Researcher: The target is the ferric uptake regulation protein from Rhodobacterales.

Target sequence: MDKLTPIFELRDMLRQLERDVGLDDLSRTERDVLLAAHSLTARVGDAISTEQMRNHALLEPVAQATLYRAIRTLLGHGLLERAGQSKARNYVVRSDLVGKDLQQS

Starting minibinder: QRPPTADDYMEVIIIALGLAIRALVRDSAAGVRKYSEEAESTLNQHVNDPDAGADPKNVRTVKRMLEILFEELRKLEAAQ

Predicted structure:
Amino acid sequence: MDKLTPIFELRDMLRQLERDVGLDDLSRTERDVLLAAHSLTARVGDAISTEQMRNHALLEPVAQATLYRAIRTLLGHGLLERAGQSKARNYVVRSDLVGKDLQQS
Amino acid sequence: QRPPTADDYMEVIIIALGLAIRALVRDSAAGVRKYSEEAESTLNQHVNDPDAGADPKNVRTVKRMLEILFEELRKLEAAQ
């Protein structure tokens, strides 16, 4: 069974889609964090924690320092926001801003 | 809170497709099924309607990716 051809085709198509919607400005780790955060968000506006992100399959192999650096970059872009009043590391993902206003950072 | 647009749902679809591809690399039939079905459901409910306003080229690409993913899923399930 040849798995390499369909995997290359899918990845090429995904890369083209990501470019068309403006996701290609992010690093691999930044996209993985954004994707994991979005997948963890049950409803728009719900907060998620760094613990939830670290336990996500996409982020399991990511070193903790690398994860927090990616989170800081996404905060700088406005794609993540800190959840309000808490000193805890909780974030709201701004999936509505993906590919729209990242260039102004 | 403003309602999601077709472009917002397209971004959700792209995220699910990325997760499905990661599952395929790991030979996880359950993961491929879960994320491919999430992408397909979102497409059918929110994006496939021509009045929804998504870019038609991107809708066609998503449909082709789903065809490939479901074919690969069938191969994985047949092997297990």
């Amino acid at each position: 069974m040849d798995k390499l051809t369909p995997i290359f085709e899918l990845r090429d198509m995904l890369r083209q889609l990501e470019r068309d919607v403006g996701l290609d400005d992010l690093s691999r780790t930044e996209r993985d964090v954004l994707l994991a955060a979005h997948s963890l968000t049950a409803r728009v506006g719900d907060a998620i924690s760094t613990e939830q992100m670290r336990n996500h399959a996409l982020l399991e192999p990511v070193a903790q320092a690398t994860l927090y650096r990616a989170i800081r970059t996404l905060l700088g872009h406005g794609l993540l926001e800190r959840a309000g009043q808490s000193k805890a590391r909780n974030y709201v993902v701004r999936s509505d801003l993906v590919g729209k206003d990242l260039q102004q950072s | 809170q403003r309602p999601p647009t077709a472009d917002d749902y397209m971004e959700v679809i792209i995220i699910a497709l990325g997760l499905a591809i990661r599952a395929l690399v790991r030979d996880s039939a359950a993961g491929v099924r879960k994320y491919s079905e999430e992408a397909e459901s979102t497409l059918n409910q929110h994006v496939n309607d021509p009045d929804a306003g998504a870019d038609p080229k991107n809708v066609r690409t998503v449909k082709r990716m789903l065809e490939i993913l479901f074919e690969e899923l069938r191969k994985l399930e047949a092997a297990q």

None of these binders has been made or assayed, so structures and outcomes alike are predictions.

What happens with E11→L and I15→A in the binder's first helix?

Modeller: The pair is strongly disfavored by the calculation. Binder E11 originally rests against target V21 and V98, and I15 against target L35 and H38. The candidate has no reliable placement, and the two effects cannot be separated here.

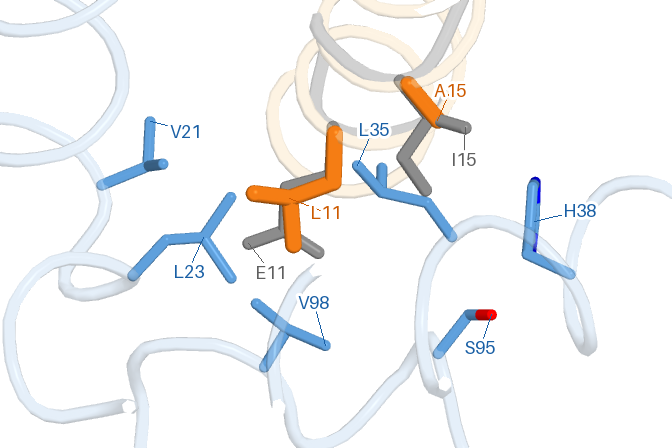
E11→L and I15→A on the earlier pose near target V21, L35, H38 and V98, with old side chains gray, new ones orange and target residues blue. Only one of the repeated predictions is pictured each time, with dashes for its possible hydrogen bonds; some don't hold up in repeat predictions, and the text doesn't count them.

Researcher: And T61→F with M65→W, in the third helix?

Modeller: They come out far behind. The original residues together cover target L10, M13, L14 and L17. Two aromatic rings may crowd that patch, but the candidate's pose is too uncertain to tell.

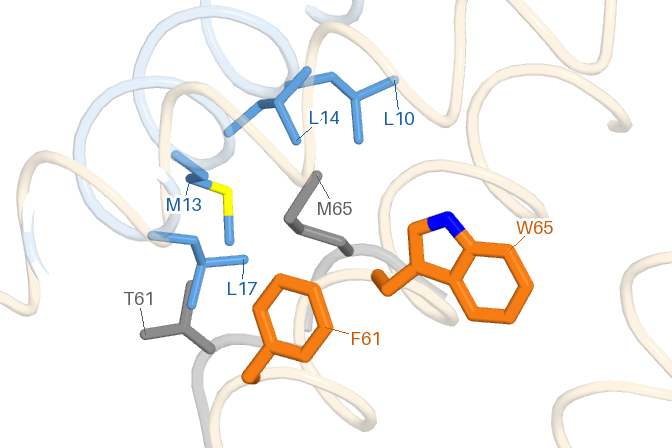
T61→F and M65→W on the earlier pose, beside target L10, M13, L14 and L17.

Researcher: What about L76→D in the same helix?

Modeller: It is heavily disfavored, with no dependable pose. Binder L76 has no lasting target contact, so contacts don't explain this. Aspartate might destabilize the binder's own fold.

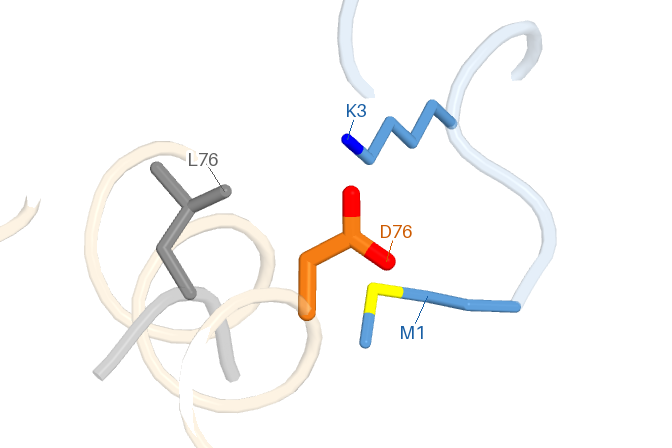
L76→D on the earlier pose, near target M1 and K3.

Researcher: How does V12→T fare in the first helix?

Modeller: It comes out behind. Valine lies against target H38. Threonine is similar in size and more polar, but its contacts cannot be assigned reliably.

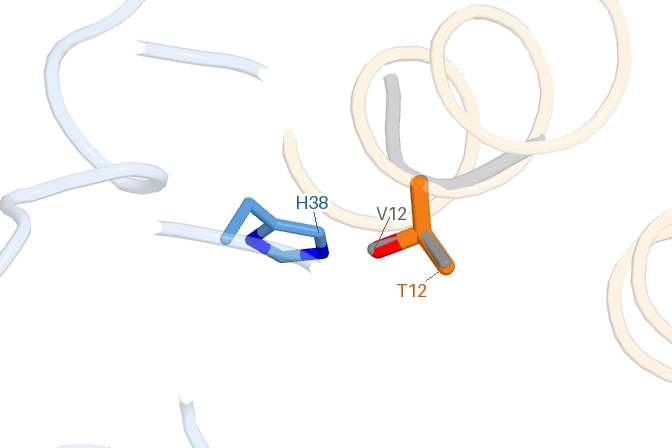
V12→T on the earlier pose, beside target H38.

Researcher: And L76→E?

Modeller: That falls far behind, again without a settled pose. Glutamate suits helices better than aspartate, so the shared problem may be trading a hydrophobic side chain for a charge.

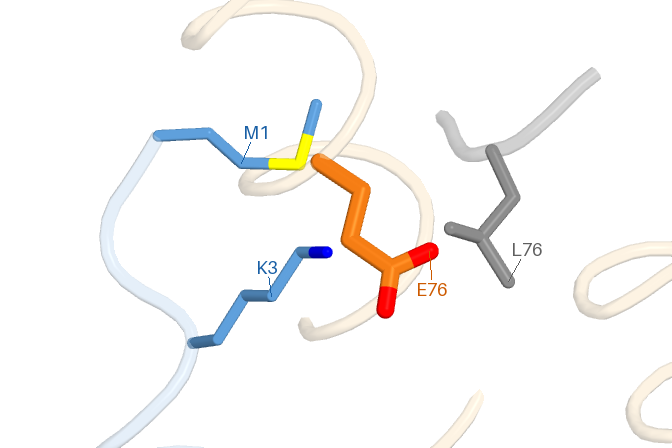
L76→E on the earlier pose, near target M1 and K3.

Researcher: What do D8→L and I21→T do in the first helix?

Modeller: They leave the prediction about level. Binder position 8 trades a salt bridge with target K100 for packing against target R94 and L97, while position 21 keeps target L10 but loses L14. The binder shifts, and its R22 loses a salt bridge to target D32. Gains and losses may cancel, and the start remains the parent sequence.

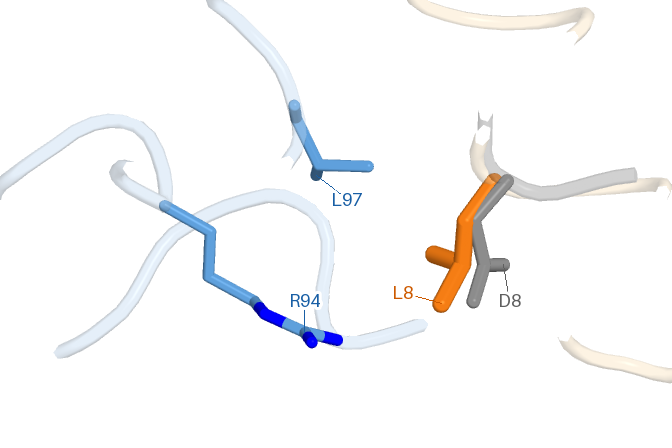
D8→L near target R94 and L97, with the old binder overlaid on the new pose.

Researcher: What about E11→L with the third-helix replacement E72→Q?

Modeller: The calculation strongly disfavors them. Binder E72 originally meets target P6, but neither new side chain can be placed with confidence.

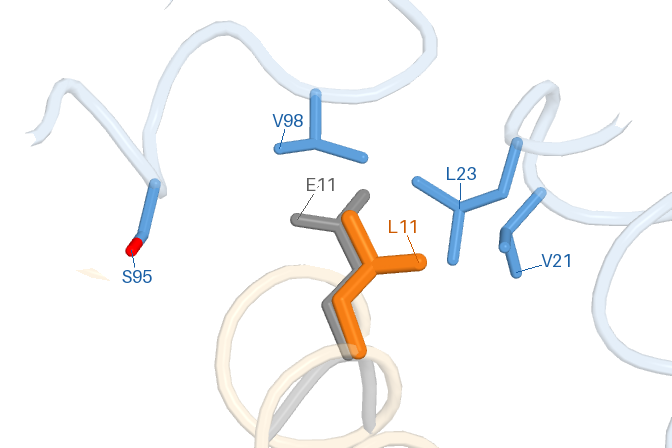
E11→L on the earlier pose, near target V21, L23, S95 and V98.

Researcher: And E11→L alone?

Modeller: It also comes out far behind, with no trustworthy pose. Leucine would seem to suit target V21 and V98, so the old contacts offer no explanation.

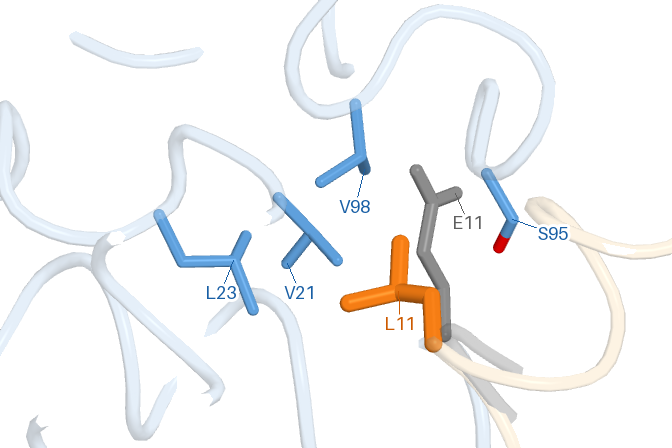
E11→L on the earlier pose, with target V21, L23, S95 and V98.

Researcher: How about R64→W in the third helix?

Modeller: It is sharply disfavored. The flexible arginine lies against target M13, where a rigid ring may fit poorly, though no clear pose confirms this.

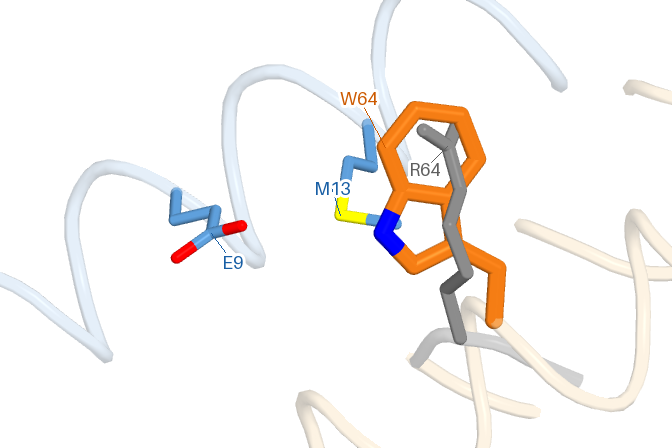
R64→W on the earlier pose, near target E9 and M13.

Researcher: And I21→L with M65→F?

Modeller: They land far behind. Both original residues contact target L10 and L14, from different helices. The replacements stay hydrophobic, which suggests that shape matters, but the placement is uncertain and neither can be blamed alone.

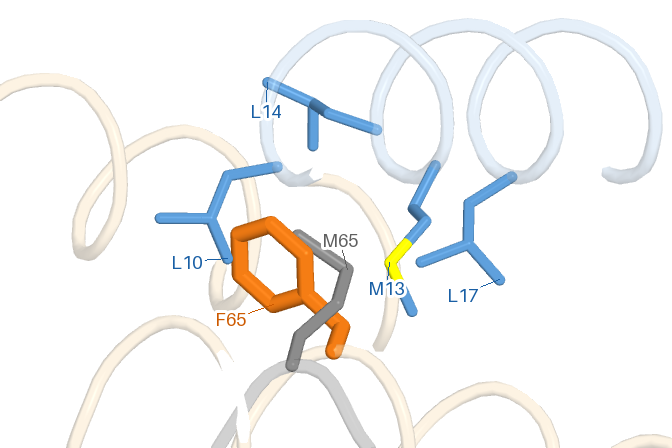
M65→F on the earlier pose, beside target L10, M13, L14 and L17.

Researcher: What does V12→N do?

Modeller: It comes out ahead and gives the new parent sequence. Where valine leans on target H38, asparagine packs against target V98 and hydrogen-bonds to its backbone. The binder shifts, losing contacts from its E11 to target V98 and its K75 to target M1. The amide may reach a partner that the shorter threonine cannot.

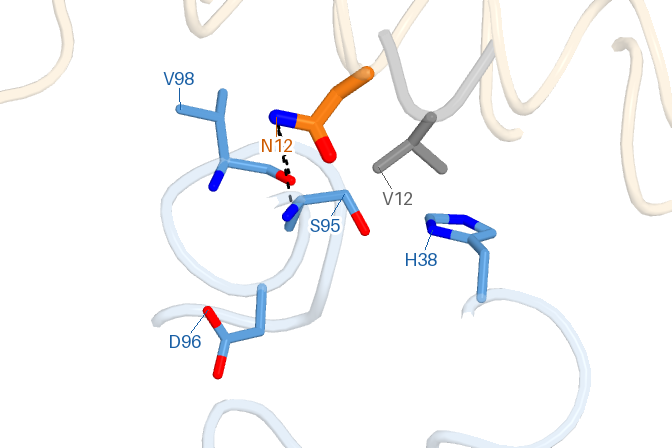
V12→N with target H38, S95, D96 and V98.

Researcher: And L17→A in the binder's first helix?

Modeller: The prediction hardly changes, so it is not kept. The leucine only grazes target L14 and L17. Alanine still brushes target L14, and binder M10 now meets target L17, perhaps compensating.

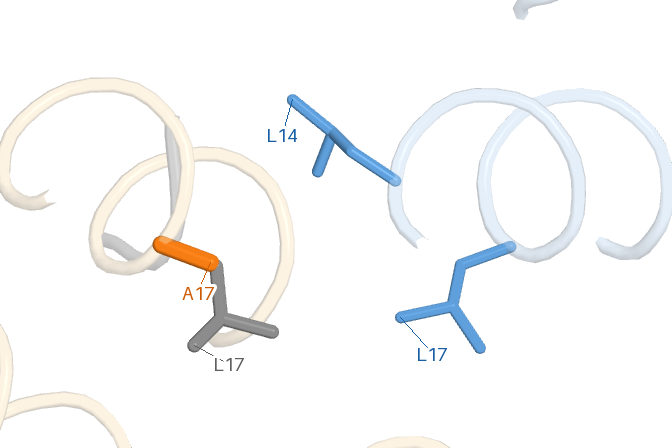
Binder L17→A beside target L14 and L17.

Researcher: What about E11→L with binder N12 in place?

Modeller: It is again strongly disfavored. In this parent sequence, E11 only skims target V21 and L23, and the candidate has no convincing pose to explain the drop.

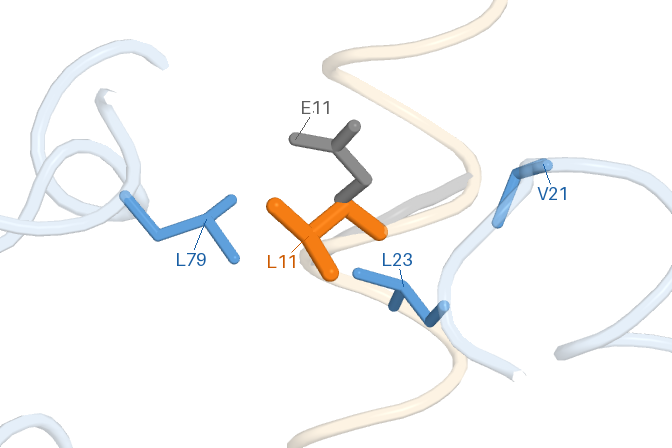
E11→L on the earlier pose, near target V21, L23 and L79.

Researcher: And E11→L with Q1→H, in the binder's opening loop?

Modeller: This pair comes out far ahead, and both enter the parent sequence. The binder shifts, and its L11 settles against target L35 and H38, a plausible home for a nonpolar side chain. Binder N12 gains a hydrogen bond to target H38, while binder I14 and I15 gain contacts with target L35 and S39, respectively. Only the histidine distinguishes this candidate from the previous one, yet neither Q1 nor H1 touches the target consistently, so how it helps is unclear.

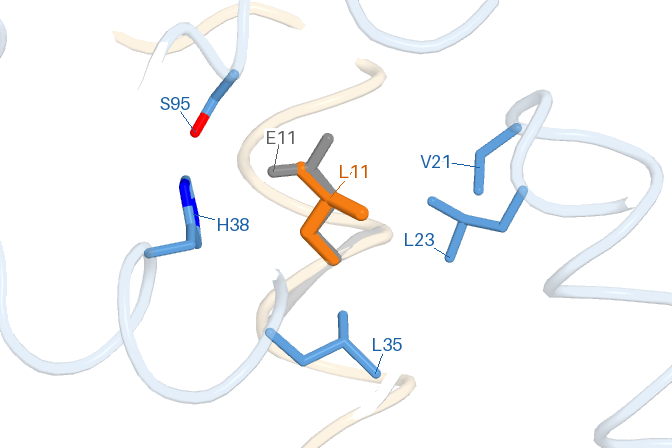
E11→L near target V21, L23, L35 and H38, with the old binder overlaid on the new pose.

Researcher: How does M65→V compare?

Modeller: The calculation disfavors it. Valine keeps target L10 and M13 but loses L14, probably because it is too short. A new hydrogen bond from the backbone of binder D8 to target H38 apparently does not compensate.

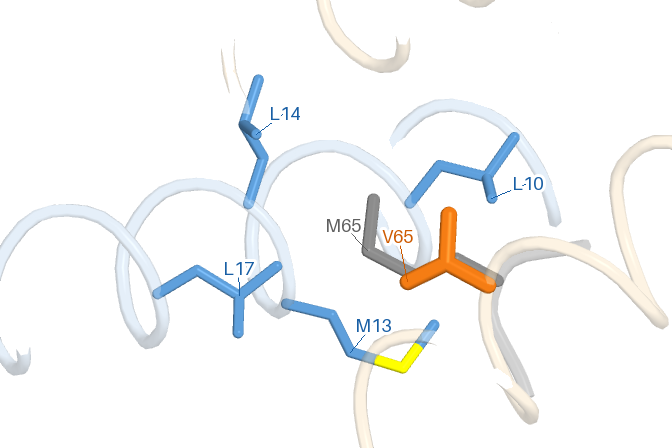
M65→V with target L10, M13, L14 and L17.

Researcher: What about D7→T in the first helix?

Modeller: It is favored and carried forward. Aspartate scarcely reaches target V21 and V98, whereas threonine packs against V98, which may suit its methyl group better than a charge. Binder R2 and D8 gain hydrogen bonds to target S95, and the backbone of D8 bonds to target H38 as binder N12 lets go of it.

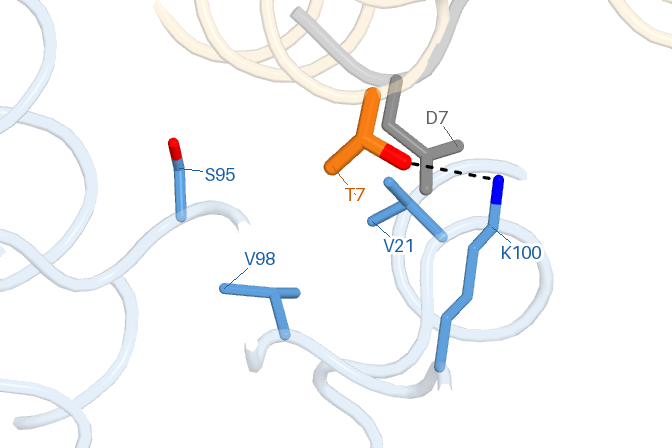
D7→T with target V21, S95, V98 and K100.

Researcher: And V25→E, further along that helix?

Modeller: It is roughly a tie, so valine stays. Glutamate preserves the contact with target I7 and adds a salt bridge to target R11. The cost of taking those charges out of water may offset their attraction.

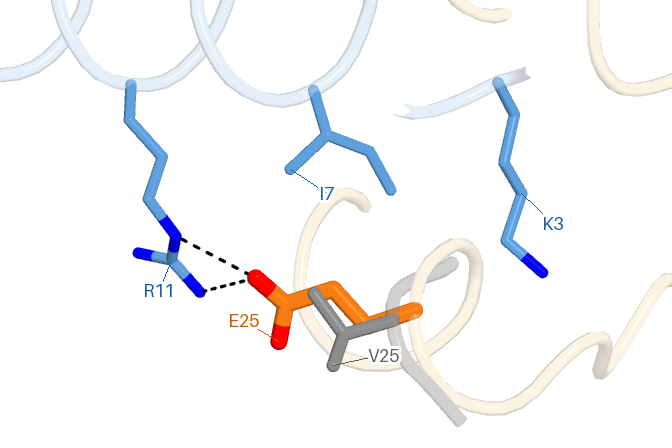
V25→E with target K3, I7 and R11.

Researcher: What does K57→A do in the third helix?

Modeller: It makes little difference, and lysine stays. Alanine gives up a salt bridge to target D20 with nothing in its place, suggesting that the bridge contributes little.

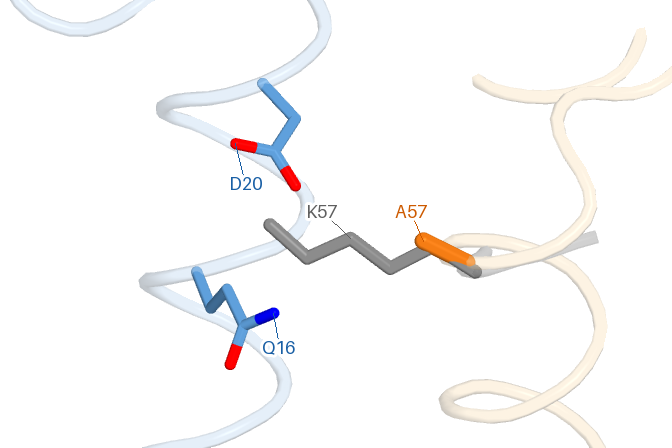
K57→A near target Q16 and D20.

Researcher: And I15→A on this parent sequence?

Modeller: It comes out ahead and is kept. Isoleucine contacts target L35, A36, S39, H56 and L58, while alanine only brushes L35 and L58. However, binder D8 and N12 gain side-chain hydrogen bonds to target H38, replacing the one from D8's backbone. A smaller residue may let the helix seat better.

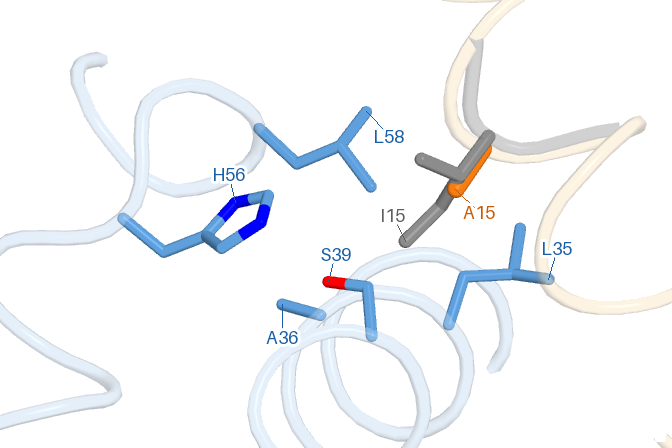
I15→A with target L35, A36, S39, H56 and L58.

Researcher: Which candidate leads overall?

Modeller: The one carrying Q1→H, D7→T, E11→L, V12→N and I15→A. It is far ahead of the start in the prediction, with a confidently modelled interface.

Its sequence: HRPPTATDYMLNIIAALGLAIRALVRDSAAGVRKYSEEAESTLNQHVNDPDAGADPKNVRTVKRMLEILFEELRKLEAAQ

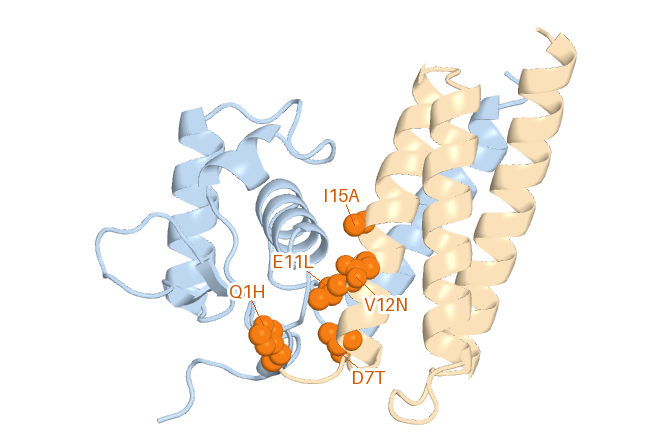
The whole final complex, with the target pale blue, the binder pale orange and side chains that differ from the start as orange spheres.

Researcher: What does this target want from a binder?

Modeller: The predictions favor a largely hydrophobic face built from two helices. Binder L11 meets target L23, L35 and H38, while binder I14, I21, T61, M65, I68 and L69 cover the target stripe of L10, M13, L14 and L17. At binder position 65, the long, flexible methionine is preferred to valine.

Beside that face, they favor compact polar residues: binder T7 against target V98, and binder D8 and N12 hydrogen-bonded to target H38. In the final model, binder H1 and R2 also bond to target D46 and S95, respectively. Context matters, since binder L11 is favored only with H1 and N12 present, and the small A15 only in the later parent sequence.

The calculation disfavors acidic residues at binder position 76, threonine at 12, and every candidate with aromatics at 61, 64 or 65, though only tryptophan at 64 appears alone. Adding a salt bridge at binder position 25 or removing one at 57 changes little.